# Side-chain choices in a minibinder for a DUF2188 protein

The target is a DUF2188 domain-containing protein from Streptomyces.

Target sequence: MYKIQFRNPQGHLVTAQNRDAETIQKLADKARRDMPETHELRVREVVMDQASGDFIWADCTADFTR

Starting binder sequence: QWNKGTNVTIRRLPGDRAEVIITFKGEPPIVIRLKLKKYPKKSKSTQIFRLPDGREIIVQFDIENKKVTNIFIINPNADEWDDDN

Computed backbone of the complex, before any changes:
Amino acid sequence: MYKIQFRNPQGHLVTAQNRDAETIQKLADKARRDMPETHELRVREVVMDQASGDFIWADCTADFTR
Amino acid sequence: QWNKGTNVTIRRLPGDRAEVIITFKGEPPIVIRLKLKKYPKKSKSTQIFRLPDGREIIVQFDIENKKVTNIFIINPNADEWDDDN
């Protein structure tokens, strides 16, 4: 499960969640095309935190910056 | 901790319907029920739901496969990222 966040051309923060990494990649590519310098892209993936036993959102933005 | 920030759940319902459940941090869940055949003239469809506080929920459908493909949540008043940590 992924969560993507970016700033749209209107300056609003947009959040989306999807299980499909290809869908997240397409959204990330679009965000960078629409706002080359101000997209403020962040992508996170659900992982289990062994210290707490809870699931957390871990940053994976670099995996989607191709 | 993963329940911090916004979470989205999608369920398929009988009769070509879908249920979208959106949980904002510190708020009760919002449940949206949609008919997937409402827009038969398009290969994909988009519905926009505006909340009283100005937030928008945009739901995209794949009409051919009769499923929700994307959910976008737009917050015009947020100055910061949704912090999940």

All structures here are modelled, and their implications for binding are estimates that no experiment has tested.

## The C-terminal loop and strand 6

What does the binder loop replacement W81F do?

Prediction: The modelled interface improves greatly, and this candidate becomes the baseline. F81 keeps tryptophan's packing against target Q5, F6, L13, E40 and R42 and adds L41, so the smaller ring may fit better. Elsewhere, binder D82 gains a hydrogen bond to target Q5, while binder F72 and I74 lose packing against target V14.

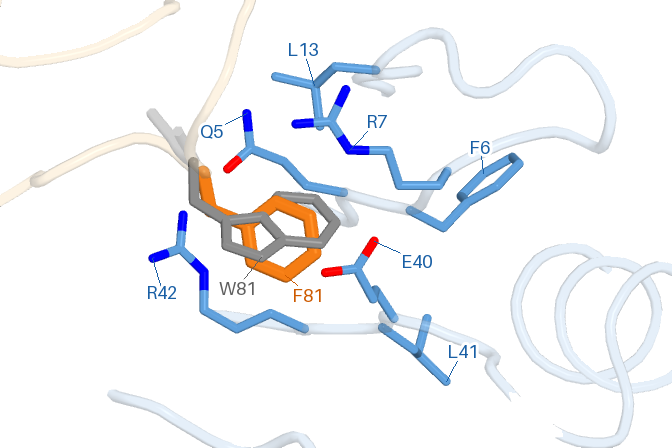
Binder W81F (old side chain gray, new orange) is shown with target Q5, F6, L13, L41 and R42 (blue). In every panel, a dashed line is a polar contact in that particular model; only those that persist from model to model count as bonds in the text.

How does F72L/A78I/D83K compare?

Prediction: Predicted affinity falls sharply, and no reliable pose emerges. In the baseline, F72 on strand 6 packs against target A16 and L27, while loop residues A78 and D83 meet target L13 and graze target R44, respectively. Added bulk at 78 or a positive charge near arginine could be responsible.

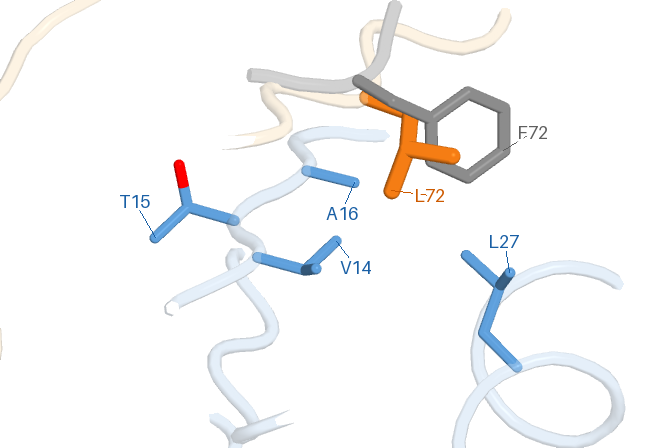
Binder F72L is shown with target V14, T15, A16 and L27.

## The loops along the interface

What follows from T6D/P76Y?

Prediction: The pair is computed to be very unfavorable, leaving the binder's placement uncertain. Binder T6 had a backbone hydrogen bond to target K3 and packed against target T15; binder P76 rested against target H12. Either a new charge or a large ring might disturb these contacts.

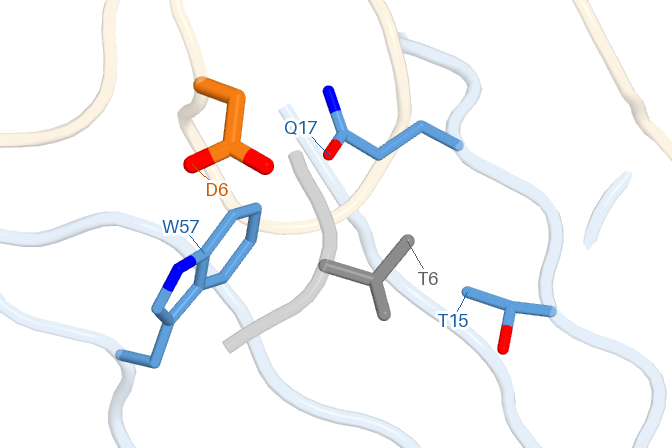
Binder T6D is overlaid on the earlier pose beside target T15, Q17 and W57.

And P76L alone?

Prediction: The modelled interface deteriorates severely, with no dependable pose. Leucine is also nonpolar, but lacks the ring that restrains proline's backbone. Proline may therefore both pack against target H12 and shape the loop leaving strand 6.

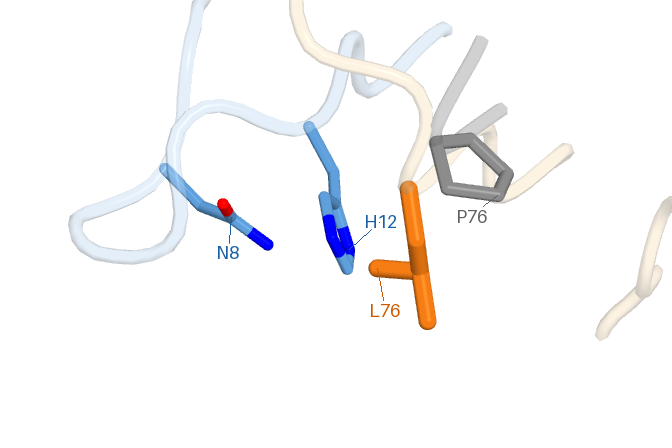
Binder P76L is overlaid on the earlier pose near target N8 and H12.

What is the effect of I73Y/D84S?

Prediction: Expected affinity falls steeply, and the complex cannot be modelled reliably. Binder I73 paired its backbone with target T15, while binder D84 formed salt bridges with target K3, R42 and R44. Neutral serine cannot balance that positive cluster, although the bulky tyrosine may also contribute.

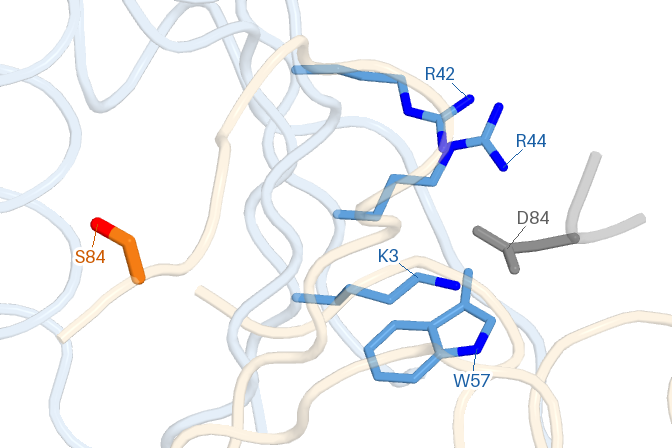
Binder D84S is placed on the earlier pose among target K3, R42, R44 and W57.

## Strand 6 and its neighbors

How does F61I/F72I/E80H fare?

Prediction: The modelled interface improves, and all three replacements enter the baseline. Binder I72 only brushes target V14, T15, A16 and L27, whereas phenylalanine packed against the last two. Position 61, on strand 5, still has no lasting target contact, and H80 grazes target R7 and L13 as glutamate did. Binder I74 regains packing against target V14, suggesting that the strand settles differently, but no single replacement can be credited.

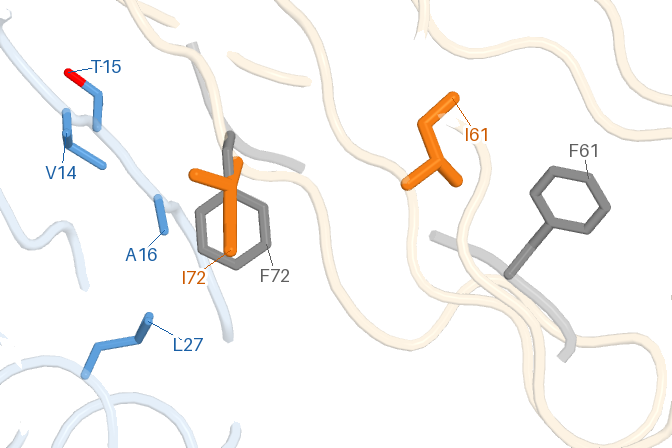
Binder F72I/F61I is shown with target V14, T15, A16 and L27.

Does D79N make a difference?

Prediction: Predicted affinity holds about steady, and the baseline keeps D79. Both loop residues make a backbone hydrogen bond with target R7, which apparently does not require a negative side chain.

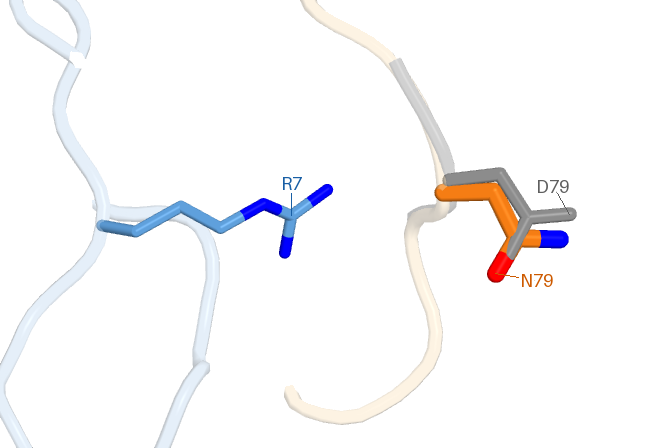
Binder D79N appears beside target R7.

What about T69S/I72F/H80I?

Prediction: This candidate is computed to be strongly unfavorable and has no convincing pose. Binder T69 made a backbone hydrogen bond with target N18, while I72 and H80 touched the target only lightly. Serine may support the strand less well than threonine. Earlier baselines accommodated F72, so its return is not a sufficient explanation.

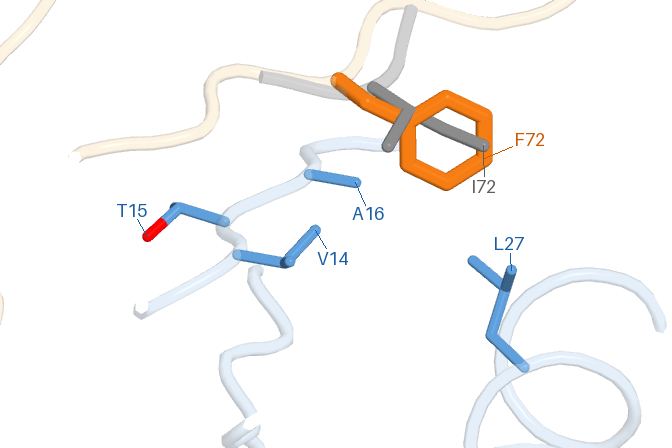
Binder I72F is shown with target V14, T15, A16 and L27.

What happens with I71V/N75D, both on strand 6?

Prediction: Predicted affinity rises, and the pair joins the baseline. V71 skims target T15, A16 and Q17 as isoleucine did, and D75 preserves the backbone pairing with target L13. The unchanged contacts do not explain the gain.

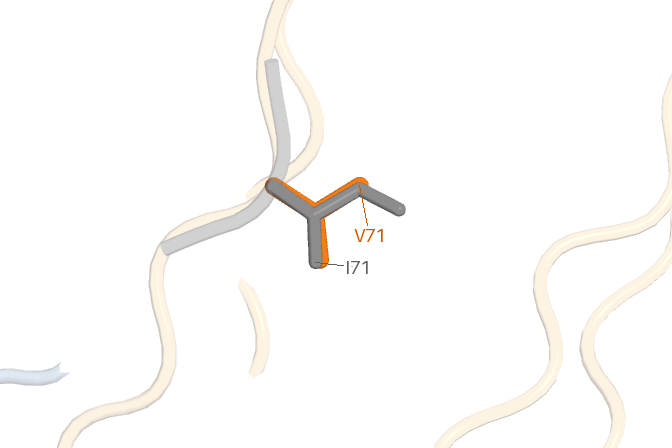
Binder I71V is shown with no target residue close enough to draw.

How does N70Q/D79L compare?

Prediction: The modelled interface deteriorates. The longer Q70 keeps the hydrogen bond to target N18 and adds packing there, while L79 retains the backbone bond with target R7. Binder V71 gains backbone pairing with target Q17, but binder T6 loses its packing against target T15. Added contacts need not mean a better design, and the cause here is unclear.

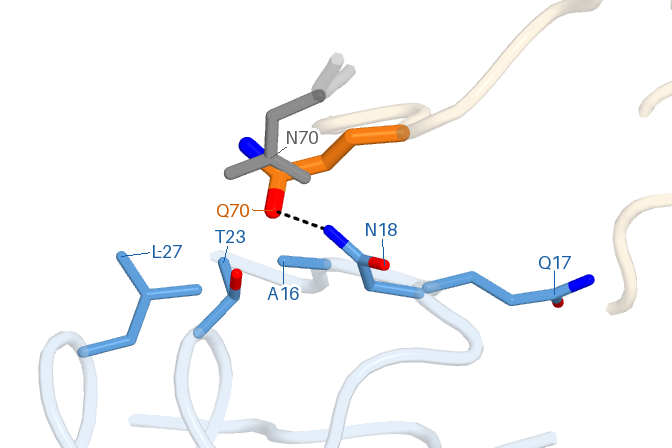
Binder N70Q appears with target A16, Q17, N18, T23 and L27.

## The chain ends and the paired strand

What does W2P/D53S do?

Prediction: The pair is computed to be roughly neutral and is not carried forward. In the N-terminal loop, P2 gives up tryptophan's packing against target V46 and W57 but keeps a backbone hydrogen bond with the latter. Loop position 53 makes no persistent target contact either way. The large ring at position 2 seems dispensable.

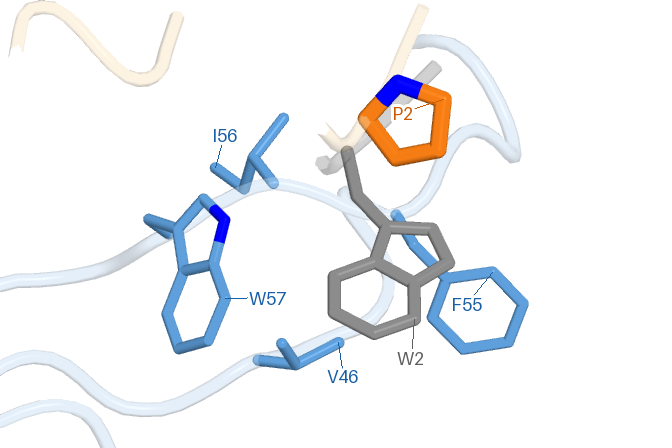
Binder W2P is shown with target V46, F55, I56 and W57.

What is the result of N3S/V71S?

Prediction: Modelled affinity falls a long way. Loop position 3 still lacks a stable target contact, and S71 gains a backbone hydrogen bond with target N18. However, binder V8 loses packing against target Q17, binder F81 loses target L41, and binder D82 loses its backbone bond with target R42. Valine favors strands more than serine does, so it may help align the wider interface.

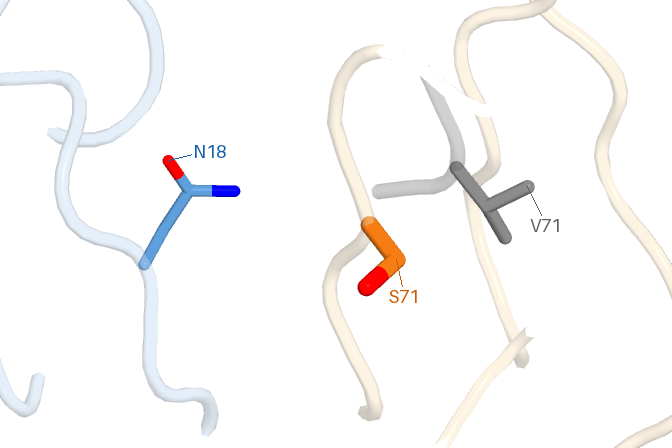
Binder V71S appears near target N18, with the old binder laid onto the new pose.

How does W2P/I72W/N85Q fare?

Prediction: The modelled interface deteriorates greatly, with no trustworthy placement. Since W2P was tolerated earlier, suspicion falls on the others. Tryptophan at 72 may crowd target A16 and L27, and the longer Q85 may miss asparagine's hydrogen bond to the backbone of target W57.

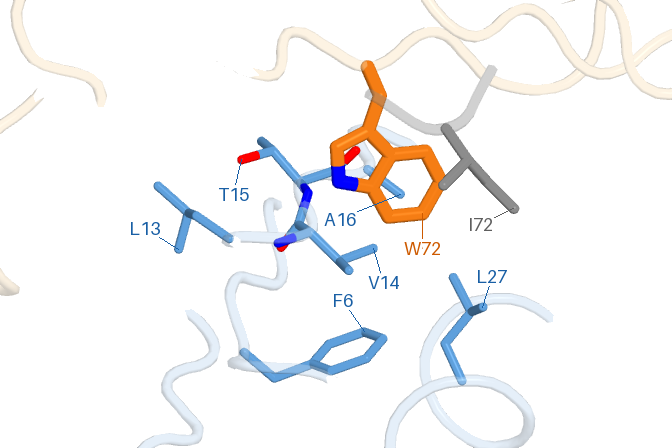
Binder I72W is overlaid on the earlier pose near target V14, T15, A16 and L27.

What follows from V71P/A78M/D82E?

Prediction: The combination is computed to be highly unfavorable, and its pose is unresolved. Proline removes a backbone hydrogen-bond donor from strand 6, and methionine adds bulk where alanine met target L13. Glutamate lengthens a side chain that formed a salt bridge with target K3 and a hydrogen bond with target Q5. Any of these could matter.

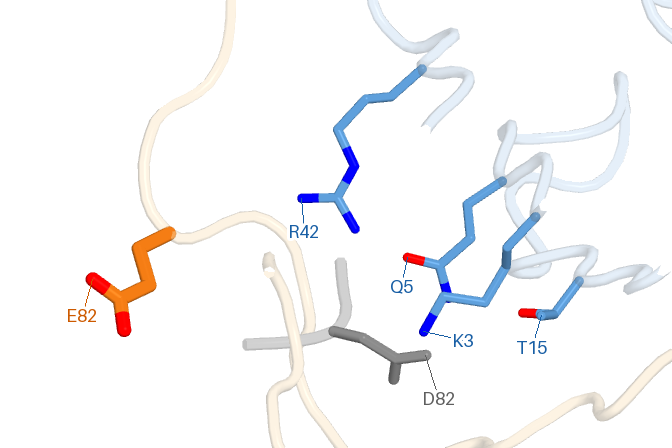
Binder D82E is placed on the earlier pose with target K3, Q5, T15 and R42.

And I73T/A78G/N85E?

Prediction: Predicted affinity falls. T73 and G78 keep their backbone bonds with target T15 and R7, respectively, but glycine lacks the methyl group that packed against target L13. E85 loses the hydrogen bond to target W57, and binder V8 no longer packs against target Q17. These losses plausibly add up.

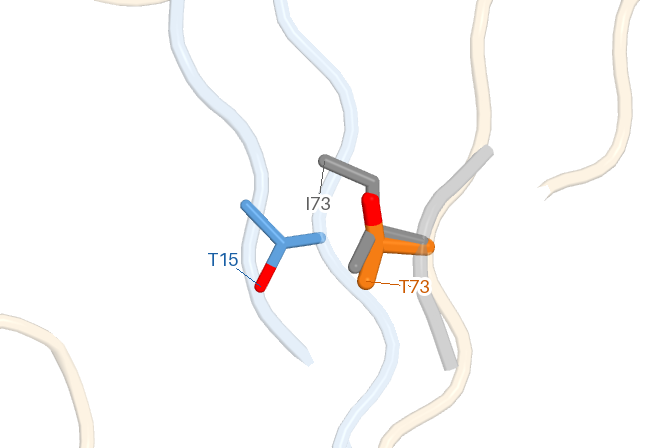
Binder I73T appears beside target T15.

## The binder's strands and the acidic tail

What does I72K do on its own?

Prediction: Expected affinity falls drastically, and no credible pose remains. Isoleucine lay lightly against a mostly nonpolar patch including target V14, A16 and L27. Lysine's charge is probably poorly accommodated there.

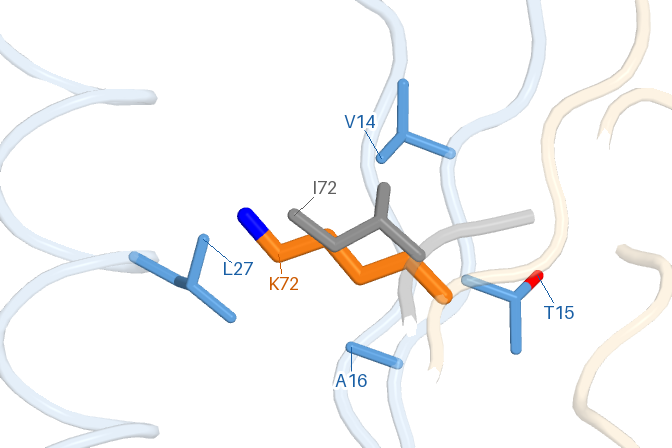
Binder I72K is overlaid on the earlier pose with target V14, T15, A16 and L27.

What is the effect of R12P, on strand 1?

Prediction: The modelled interface is essentially unchanged, and the baseline keeps R12. Proline often disrupts strands, but neither residue steadily contacts the target, which may explain the tolerance.

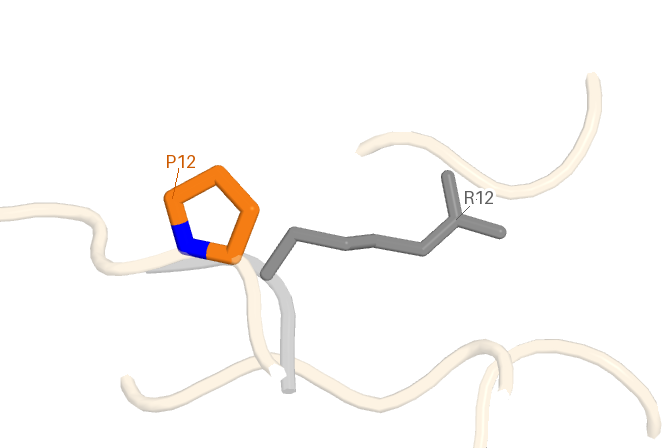
Binder R12P is shown with no target residue near enough to draw.

How does I72T/D75I/D84H compare?

Prediction: This candidate is computed to be very unfavorable, without a well-defined pose. Threonine brings a hydroxyl to the nonpolar patch, isoleucine replaces the aspartate whose backbone paired with target L13, and histidine removes the negative charge facing target K3, R42 and R44. The result resembles I73Y/D84S, though neither candidate isolates position 84.

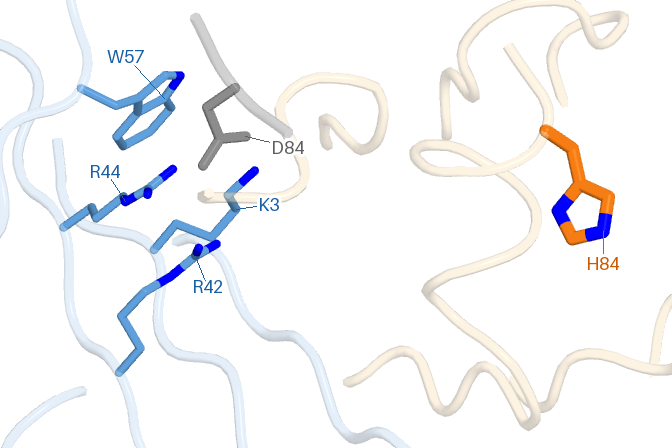
Binder D84H is placed on the earlier pose among target K3, R42, R44 and W57.

## The whole interface

The best design carries F61I/I71V/F72I/N75D/W81F. Its interface is modelled with confidence, and its predicted affinity is far above the starting binder's.

Final binder sequence: QWNKGTNVTIRRLPGDRAEVIITFKGEPPIVIRLKLKKYPKKSKSTQIFRLPDGREIIVQIDIENKKVTNVIIIDPNADHFDDDN

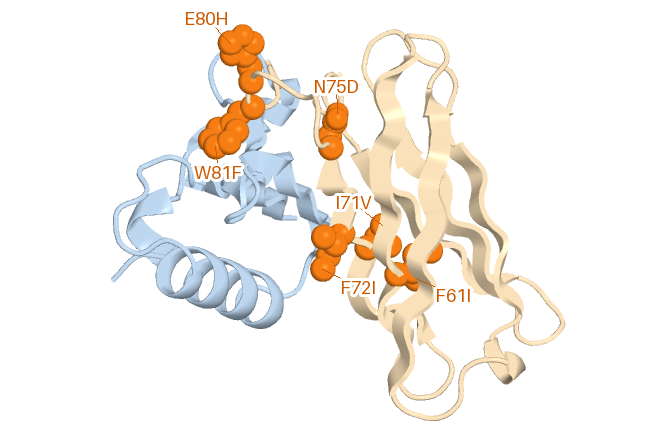
The final complex shows the target in pale blue, the binder in pale orange and side chains that differ from the start as orange spheres.

The predictions favor a binder whose strand 6 pairs with the target's backbone, joining positions 73 and 75 to target T15 and L13, while binder T69 and N70 hydrogen-bond to target N18. Branched, nonpolar side chains suit positions 71, 72 and 74. The following loop favors proline at 76 against target H12, probably alanine at 78 against target L13, and phenylalanine over tryptophan at 81, the clearest single gain. Aspartates at 82 and 84 complement the positive patch of target K3, R42 and R44, and binder N85 reaches the backbone of target W57.

The predictions argue most directly against lysine at 72 and leucine at 76. Combined replacements also caution against serine or proline at 71, tryptophan at 72, extra bulk at 78 and loss of the charge at 84. Binder positions 2, 12 and 53 appear to allow more freedom.